Designing a minibinder for an Aliamphritea STAS domain protein

A phenylalanine on one of the target's helices is the landmark of this site, which also offers arginines and a patch rich in leucine and valine. The target is a STAS domain-containing protein from Aliamphritea, or possibly one domain of it, and the binder is a helical miniprotein of 94 residues.

Target sequence: MAPFSCKPEAPDTLLLSGDLIFATAEHARQVTEARLAERTGRVVMDFSEISRVDSSALAFWLSCQRLAERNSLSLEAYNFPDEMVQMAELVGLSSSRIWK

Starting binder sequence: SEKAWEKLKEEIEKFLERVEKEKDPETAEKIKELLEKAAEKAKDNPNMQRVMADNLDIVGGMDGENGLDAALVFLMFELRDDPEAMKMLKELMQ

Predicted starting complex, target first:
């Protein structure tokens, strides 16, 4: 299991790395929401170093989107994992307002 | 097989006890119905029973709304072929 981390990589970019699975999801949510709470405007979330994902990764992204809506952040996903796209499409989540 | 089923029932009860404390009775009953439907679909699949139980144990340790969101998304995967369940799940996600 690769530990999750969320680190500033550029002024508007957060680099995500490690596993985004049930075992890491609550930690991932806590640290990422702390990073988002420090910011305004546009934030890019770069998934290029994310390793493994499962369905909890969808819940993670939803939590980020809900926070962004509450705080008027403009979130953009960079290198969003294909597996997450496929999972969201399978359950019809990719077309919902909350998803994006 | 029998151990996986017993563990799944145990985790469902633990999760529902928490939901009943944190949510209104109508929402708690809907979540109970959804969990029962997912368990029924998994009744002949010990691997799925183990996955469900492990996931419920983990989400039970999460903070309130995040644990519920994770459980609901997981249930969307289990029940994606059930249009009535999917409608209920999407309403709960709002």
């Amino acid at each position: 299991m690769a530990p999750f981390s969320c680190k500033p990589e550029a002024p508007d970019t957060l680099l995500l790395s490690g596993d985004l699975i049930f075992a890491t999801a609550e930690h991932a949510r806590q640290v990422t929401e702390a990073r988002l709470a420090e910011r305004t405007g546009r934030v890019v979330m770069d998934f290029s170093e994310i390793s493994r994902v499962d369905s909890s990764a969808l819940a993670f992204w939803l939590s980020c989107q809900r926070l962004a809506e509450r705080n008027s952040l403009s979130l953009e996903a960079y290198n969003f994992p294909d597996e997450m796209v496929q999972m969201a499409e399978l359950v019809g989540l990719s077309s919902s307002r909350i998803w994006k | 097989s029998e151990k996986a089923w017993e563990k799944l029932k145990e985790e469902i009860e633990k999760f529902l006890e928490r939901v009943e404390k944190e949510k209104d009775p109508e929402t708690a009953e809907k979540i109970k119905e959804l969990l029962e439907k997912a368990a029924e679909k998994a009744k002949d699949n010990p691997n799925m029973q183990r996955v469900m139980a492990d996931n419920l144990d983990i989400v039970g340790g999460m903070d309130g709304e995040n644990g519920l969101d994770a459980a609901l998304v997981f249930l969307m995967f289990e029940l994606r072929d059930d249009p009535e369940a999917m409608k209920m799940l999407k309403e709960l996600m709002q």

All structures and binding outcomes here are computed predictions, and none comes from an experiment. Each mutant is made from the running best, initially the starting binder, and compared with it. Mutations always refer to the binder.

1. Q: Might the Phe77Tyr mutant be expected to bind the target more poorly? A: Yes, poorer binding is expected. Phe77, in the binder's fourth helix, rests against target Ser55, Leu58, Met87 and Val91. Tyrosine adds a hydroxyl that may fit badly in these mostly nonpolar surroundings, though the mutant cannot be placed reliably enough to check. Phe77 stays.

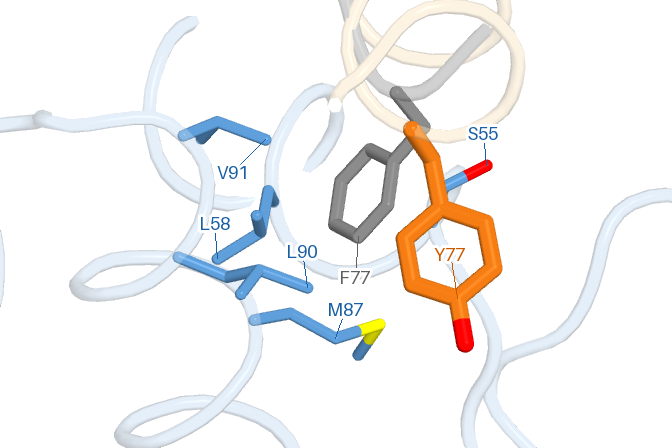
Phe77Tyr near target Ser55, Leu58, Met87, Leu90 and Val91, with the old side chain gray, the new one orange and target residues blue. Dashes in these pictures mark polar contacts in a single prediction; the description keeps to bonds found in a majority of the models.

2. Q: Would the Asn66Ser mutant bind less well than the running best? A: No, it is predicted to bind better. Asn66, in the binder's fourth helix, lies against target Arg29 and hydrogen-bonds to target Ser63. Serine keeps the contact with Arg29 and makes its hydrogen bond there instead, so a short polar side chain seems to suit this arginine. The mutant becomes the running best.

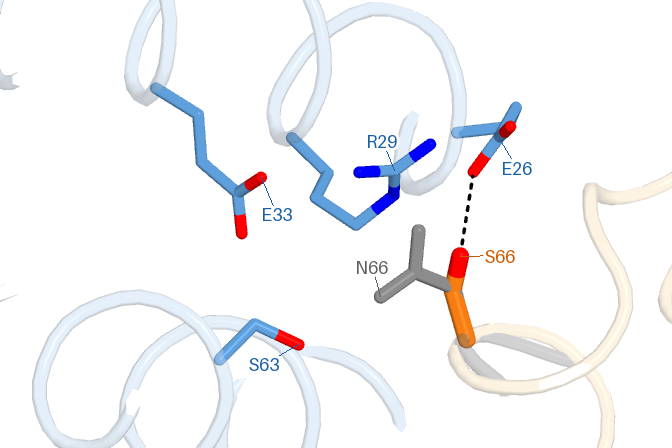
Asn66Ser with target Glu26, Arg29, Glu33 and Ser63.

3. Q: Assume Ser66Arg is introduced. Is binding predicted to drop? A: Yes, it is predicted to drop sharply. The binder gives up the serine that hydrogen-bonds to target Arg29, and no dependable complex emerges. A long, positive side chain probably crowds and repels that arginine. Ser66 is kept.

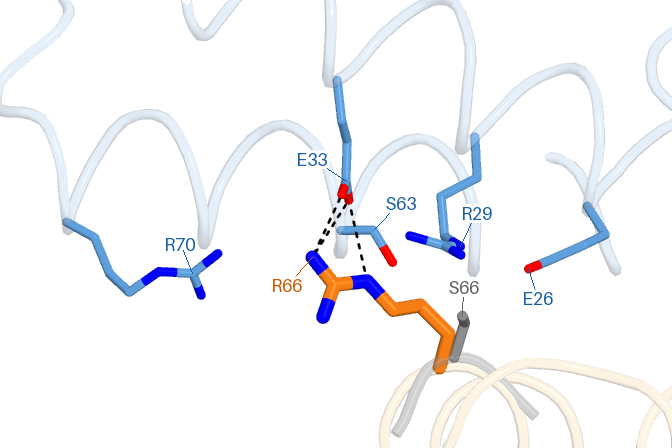
Ser66Arg with target Glu26, Arg29, Glu33, Ser63 and Arg70.

4. Q: What is the net effect on binding of Gln94Glu? A: Essentially none is predicted. Gln94, the binder's last residue, only grazes target Arg66 and Arg97, whereas glutamate forms a salt bridge with Arg97. An ion pair at an exposed, mobile chain end may be worth little because water competes for both charges. The mutation is not carried forward.

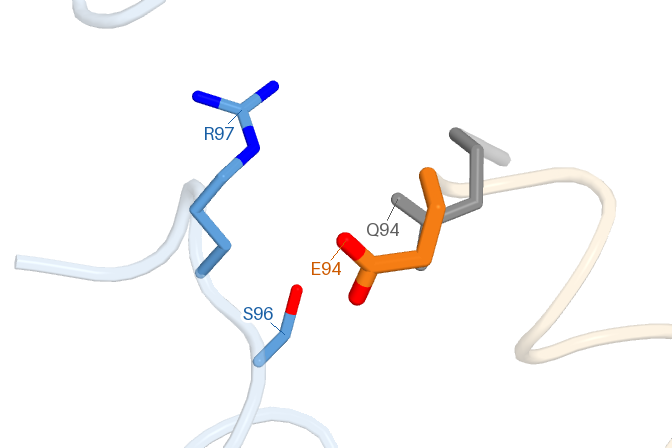
Gln94Glu with target Ser96 and Arg97.

5. Q: For Asp63His + Ser66Asp + Met76Tyr, in which direction does binding move? A: Steeply downward, by prediction. In the running best, the binder's loop residue Asp63 forms a salt bridge with target Arg29, Ser66 hydrogen-bonds to the same arginine, and fourth-helix Met76 leans on target Val91. The mutant's position on the target is uncertain. Rearranging the partners of Arg29 could be costly, as could a rigid ring in place of methionine, but the effects cannot be separated. All three mutations are dropped.

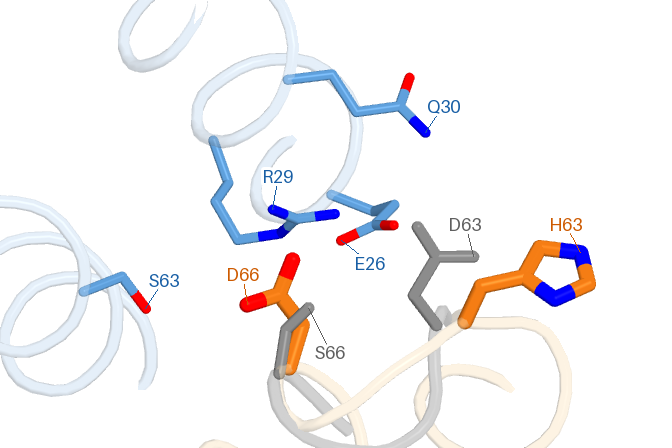
Ser66Asp and Asp63His, overlaid on the earlier design's pose, with target Glu26, Arg29, Gln30 and Ser63.

6. Q: Might Val73Asn be expected to weaken binding? A: Yes, much poorer binding is expected. Val73, in the binder's fourth helix, nestles against target Ser55, Leu58 and Ala59, and the mutant finds no convincing fit. Asparagine is close in size, but its amide would probably shed water here without gaining adequate hydrogen bonds. Val73 remains.

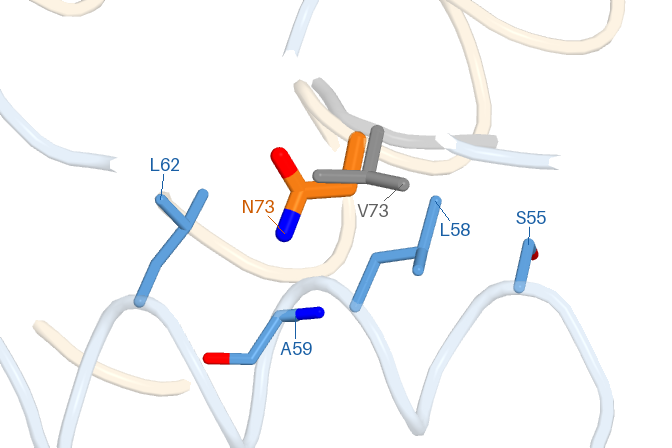
Val73Asn, overlaid on the earlier design's pose, with target Ser55, Leu58, Ala59 and Leu62.

7. Q: Would the Asp81Gly mutant bind less well than the running best? A: No, about as well, according to the prediction. Position 81 lies in the loop after the binder's fourth helix, and neither residue makes lasting contact with the target, which likely explains the indifference. The running best is unchanged.

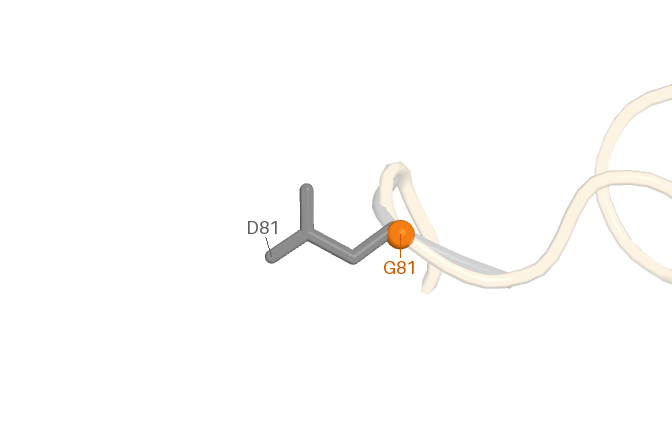
Asp81Gly, with no target residue close enough to be drawn.

8. Q: Assume Val59Arg + Asp69Glu + Ala70Gly is introduced. Is binding predicted to drop? A: Yes, a large drop is predicted. Beforehand, the binder's third-helix Val59 touches target Phe22. In its fourth helix, Asp69 pairs with target Arg66, and Ala70 just brushes target Phe22 and Ala59. Afterward, no binding arrangement can be trusted. Arginine brings bulk and charge to a nonpolar contact, glutamate lengthens the reach to Arg66, and glycine tends to loosen helices. Any of these might contribute, and none is retained.

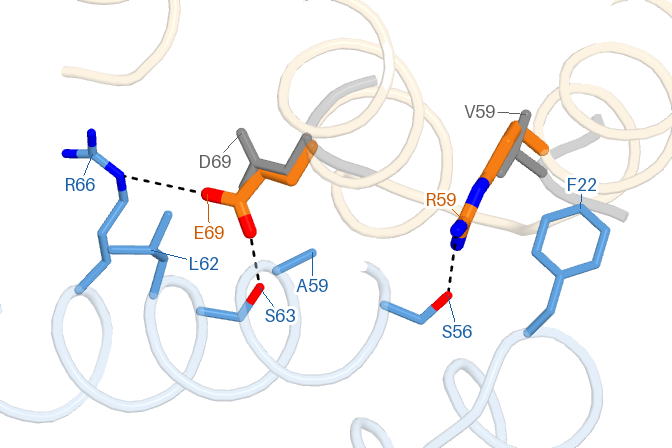
Asp69Glu and Val59Arg with target Phe22, Ser56, Ala59, Leu62, Ser63 and Arg66.

9. Q: What is the net effect on binding of Phe77Trp? A: A net loss is predicted. In the running best, the binder's Phe77 contacts target Ser55, Leu58, Met87, Leu90 and Val91. With tryptophan the complex is poorly defined, perhaps because the double ring is too large for the space. Phe77 is kept.

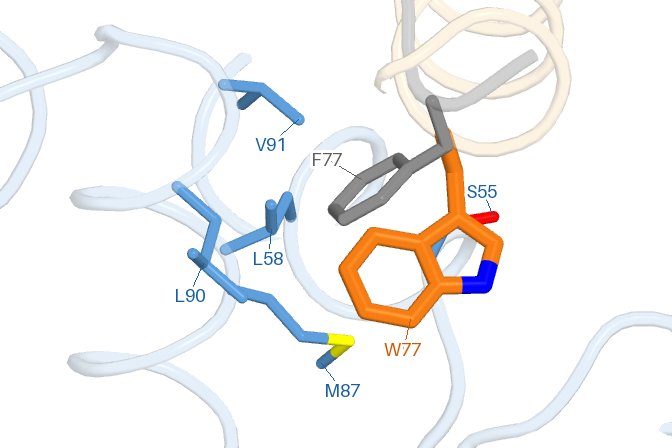
Phe77Trp with target Ser55, Leu58, Met87, Leu90 and Val91.

10. Q: For Phe77Tyr, now alongside Ser66, in which direction does binding move? A: Downward in the prediction, and this time by a wide margin. The binder's phenylalanine fits the patch around target Leu58 and Val91, while tyrosine again yields no reliable placement. Together with the tryptophan result, this suggests little room for anything larger than phenylalanine. The mutant is set aside.

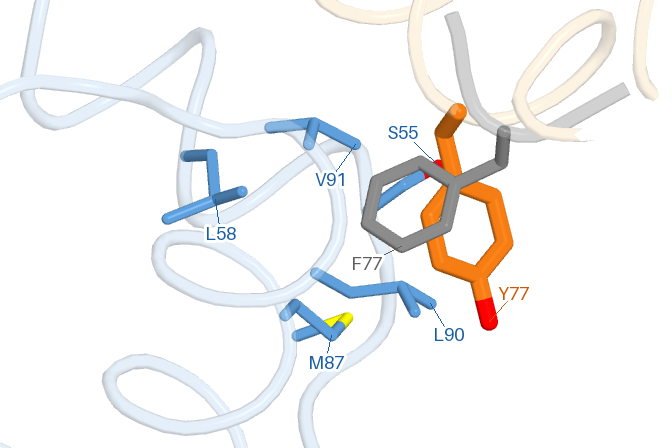
Phe77Tyr in the Ser66 binder, with target Ser55, Leu58, Met87, Leu90 and Val91.

11. Q: Might the Phe74Ala mutant be expected to bind more poorly? A: No, binding should be similar. Phe74, in the binder's fourth helix, lies against target Phe22, whereas alanine only skims target Phe22 and Ser55. The ring seems dispensable, possibly because the binder's Ile58 and Val59 also cover Phe22. With no predicted gain, the running best keeps Phe74.

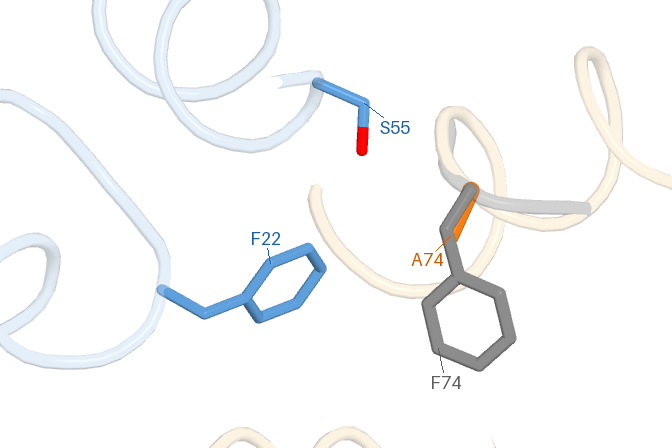
Phe74Ala with target Phe22 and Ser55.

12. Q: Would the Met62Leu mutant bind less well than the running best? A: Yes, it is predicted to bind far less well. Met62, in the loop between the binder's third and fourth helices, lies along target Glu26, and the leucine mutant has no well-defined position on the target. Both side chains are nonpolar, so methionine's slender, flexible shape may be what matters, although this contact hardly explains so large a loss. Met62 stays.

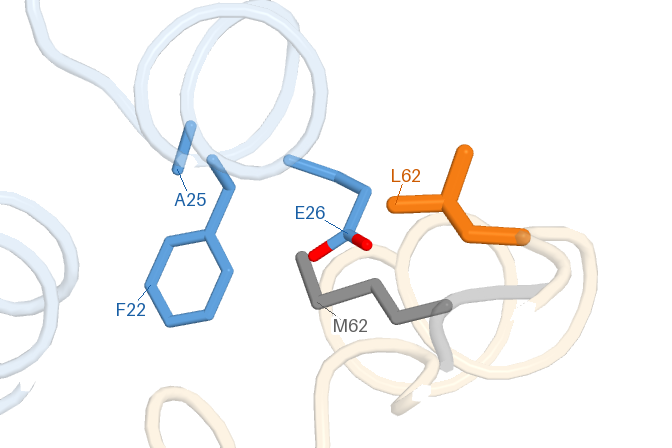
Met62Leu with target Phe22, Ala25 and Glu26.

13. Q: Assume Met93Asp is introduced. Is binding predicted to drop? A: Yes, a heavy drop is predicted. Met93, in the binder's fifth helix, makes a backbone hydrogen bond to target Arg66 and rests against target Ile98. The mutant's contacts cannot be established. Aspartate could in principle keep the backbone bond, so the likelier trouble is a charge replacing nonpolar contact with Ile98. Met93 is retained.

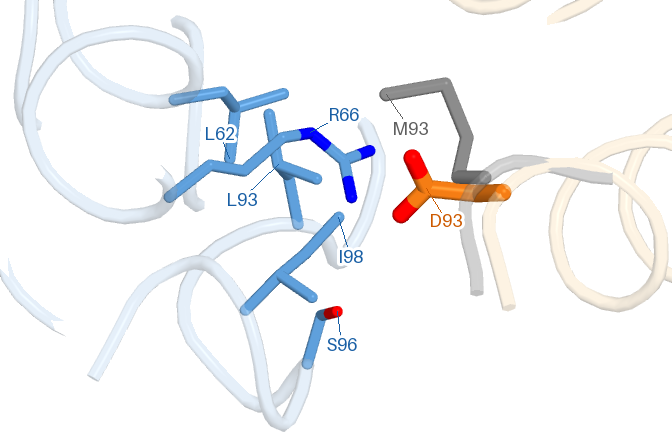
Met93Asp, overlaid on the earlier design's pose, with target Leu62, Arg66, Leu93, Ser96 and Ile98.

14. Q: What is the net effect on binding of Ala70Tyr? A: A large net gain is predicted. The binder's Ala70 scarcely reaches target Phe22 and Ala59, but tyrosine settles against target Ala25, Ser56 and Ala59. The binder's Met62 also gains contact with target Ala25. These small target residues apparently leave a hollow that an aromatic ring can fill. The mutant becomes the running best.

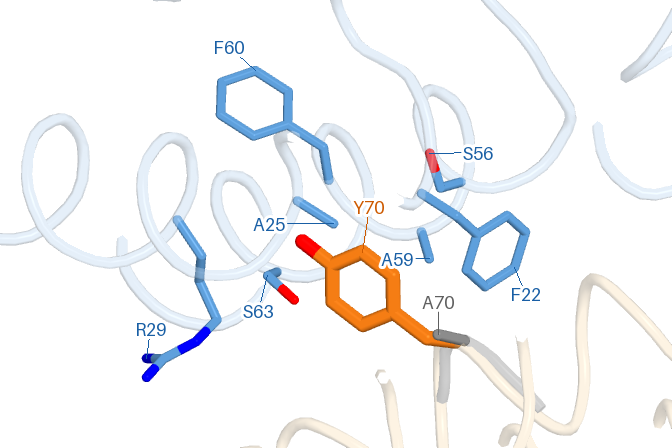
Ala70Tyr with target Phe22, Ala25, Arg29, Ser56, Ala59, Phe60 and Ser63.

15. Q: For Tyr70His, in which direction does binding move? A: Sharply downward, by prediction. Histidine keeps tyrosine's contacts with target Ser56 and Ala59 but misses target Ala25. Elsewhere, the binder's Val59 loses touch with target Phe22, and its Met62 with target Ala25. The smaller, more polar ring seems unable to fill the hollow or hold its neighbors in place. Tyr70 stays.

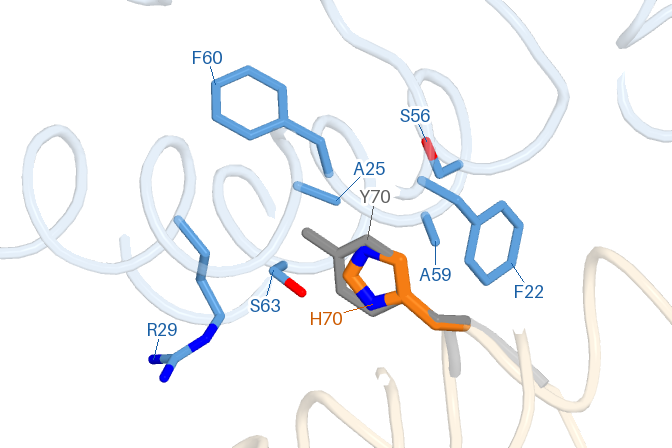
Tyr70His with target Phe22, Ala25, Arg29, Ser56, Ala59, Phe60 and Ser63.

16. Q: Might the Val59Ala mutant be expected to bind more poorly? A: Yes, much poorer binding is expected. The binder's Val59 presses against target Phe22, while alanine makes no consistent contact with the target. Valine's branched side chain probably supplies the reach needed to meet the ring. Val59 is kept.

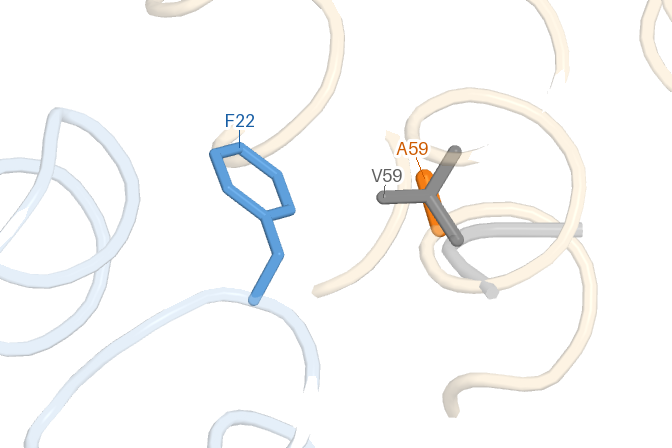
Val59Ala with target Phe22.

17. Q: Would the Phe77Ser mutant bind less well than the running best? A: Yes, less well, according to the prediction. Serine gives up the ring's contacts with target Leu58, Met87 and Leu90, and only brushes target Ser55 and Val91. The binder's Tyr70 picks up contact with target Phe22, but this apparently does not make up for leaving the nonpolar patch uncovered. The mutation is not adopted.

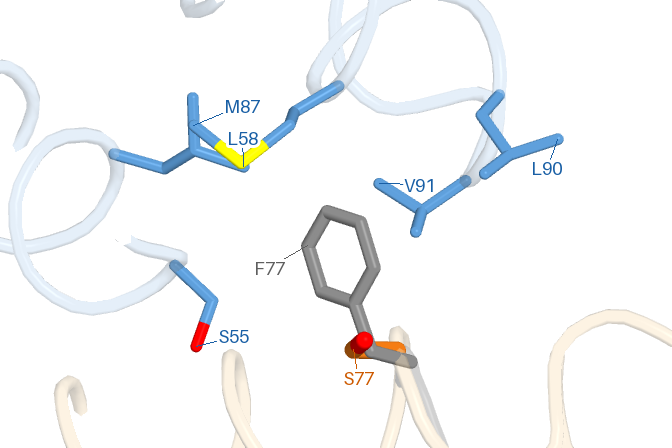
Phe77Ser with target Ser55, Leu58, Met87, Leu90 and Val91.

18. Q: Assume Val73Glu is introduced. Is binding predicted to drop? A: Yes, it is predicted to drop steeply. The binder's valine sits against target Ser55, Leu58 and Ala59, and with glutamate no credible complex is obtained. As with asparagine, the likely problem is burying a polar group, here a charged one, against a largely nonpolar surface. Val73 remains.

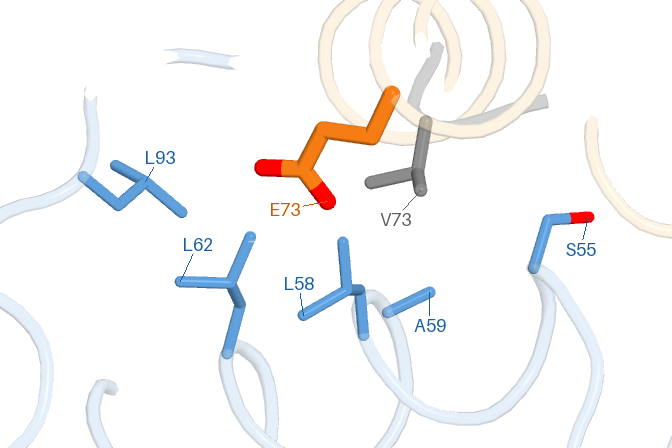
Val73Glu with target Ser55, Leu58, Ala59, Leu62 and Leu93.

19. Q: What is the net effect on binding of Asn55Arg + Phe77Val + Lys90Phe? A: A net gain is predicted. In the binder's third helix, Arg55 keeps asparagine's contact with target Phe22 and adds a salt bridge to target Asp54. In its fifth helix, Phe90 extends lysine's contact with target Gly92 to target Leu93 and Ser96. The binder's Val77 lets go of target Leu58, Met87 and Leu90, and only grazes target Ser55 and Val91. The new contacts may outweigh those lost, but no single mutation can be credited. All three are carried forward.

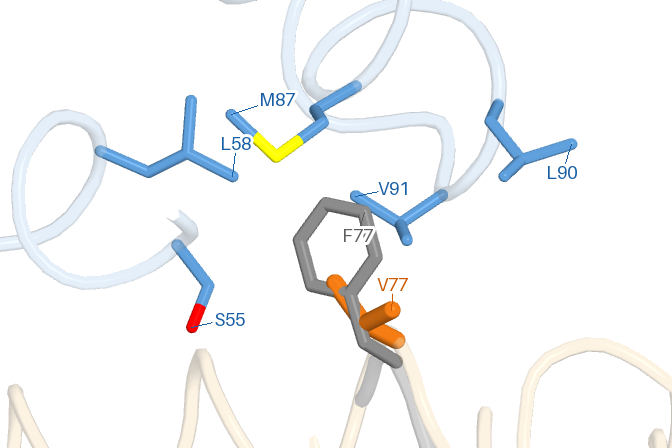
Phe77Val with target Ser55, Leu58, Met87, Leu90 and Val91.

This last mutant is the best design overall. It differs from the start by Asn55Arg + Asn66Ser + Ala70Tyr + Phe77Val + Lys90Phe and is predicted to bind far better, with a confidently modeled interface.

Final binder sequence: SEKAWEKLKEEIEKFLERVEKEKDPETAEKIKELLEKAAEKAKDNPNMQRVMADRLDIVGGMDGESGLDYALVFLMVELRDDPEAMKMLFELMQ

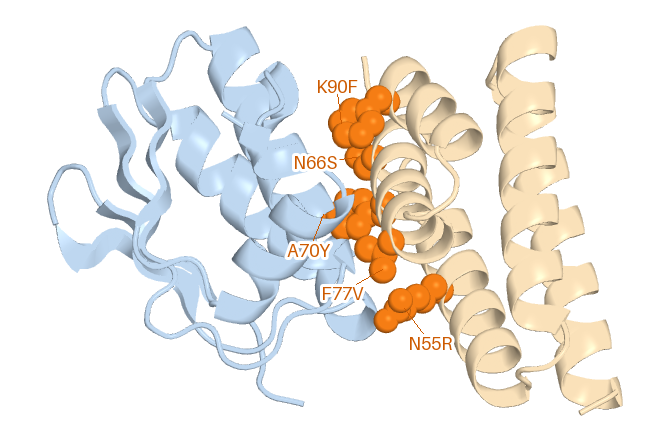
The whole final complex, with the target pale blue, the binder pale orange and side chains that differ from the start as orange spheres.

What does this target want from a binder? The predictions favor nonpolar side chains of well-matched size at the center. Binder position 70 does best with tyrosine, spanning target Ala25, Ser56 and Ala59, while alanine and histidine fall well short. Binder position 73 favors valine against target Leu58 and Ala59, and tolerates neither asparagine nor glutamate. The binder's Val59 against target Phe22, Met62 beside target Ala25 and Glu26, and Met93 against target Ile98 are all worth preserving.

Around that center, the predictions favor a small polar serine at binder position 66, facing target Arg29, and disfavor arginine there. The final binder also pairs Asp69 with target Arg66, though this is never tested alone. Its Arg55, reaching target Asp54, and Phe90, beside target Leu93, are supported only as a set with Val77. As single changes at binder position 77, tyrosine, tryptophan and serine all fare worse than phenylalanine, and the mutations tried at binder positions 74, 81 and 94 make little difference. The main things to avoid are polar groups against the nonpolar surfaces, a positive charge facing target Arg29, and added bulk where the space already seems full.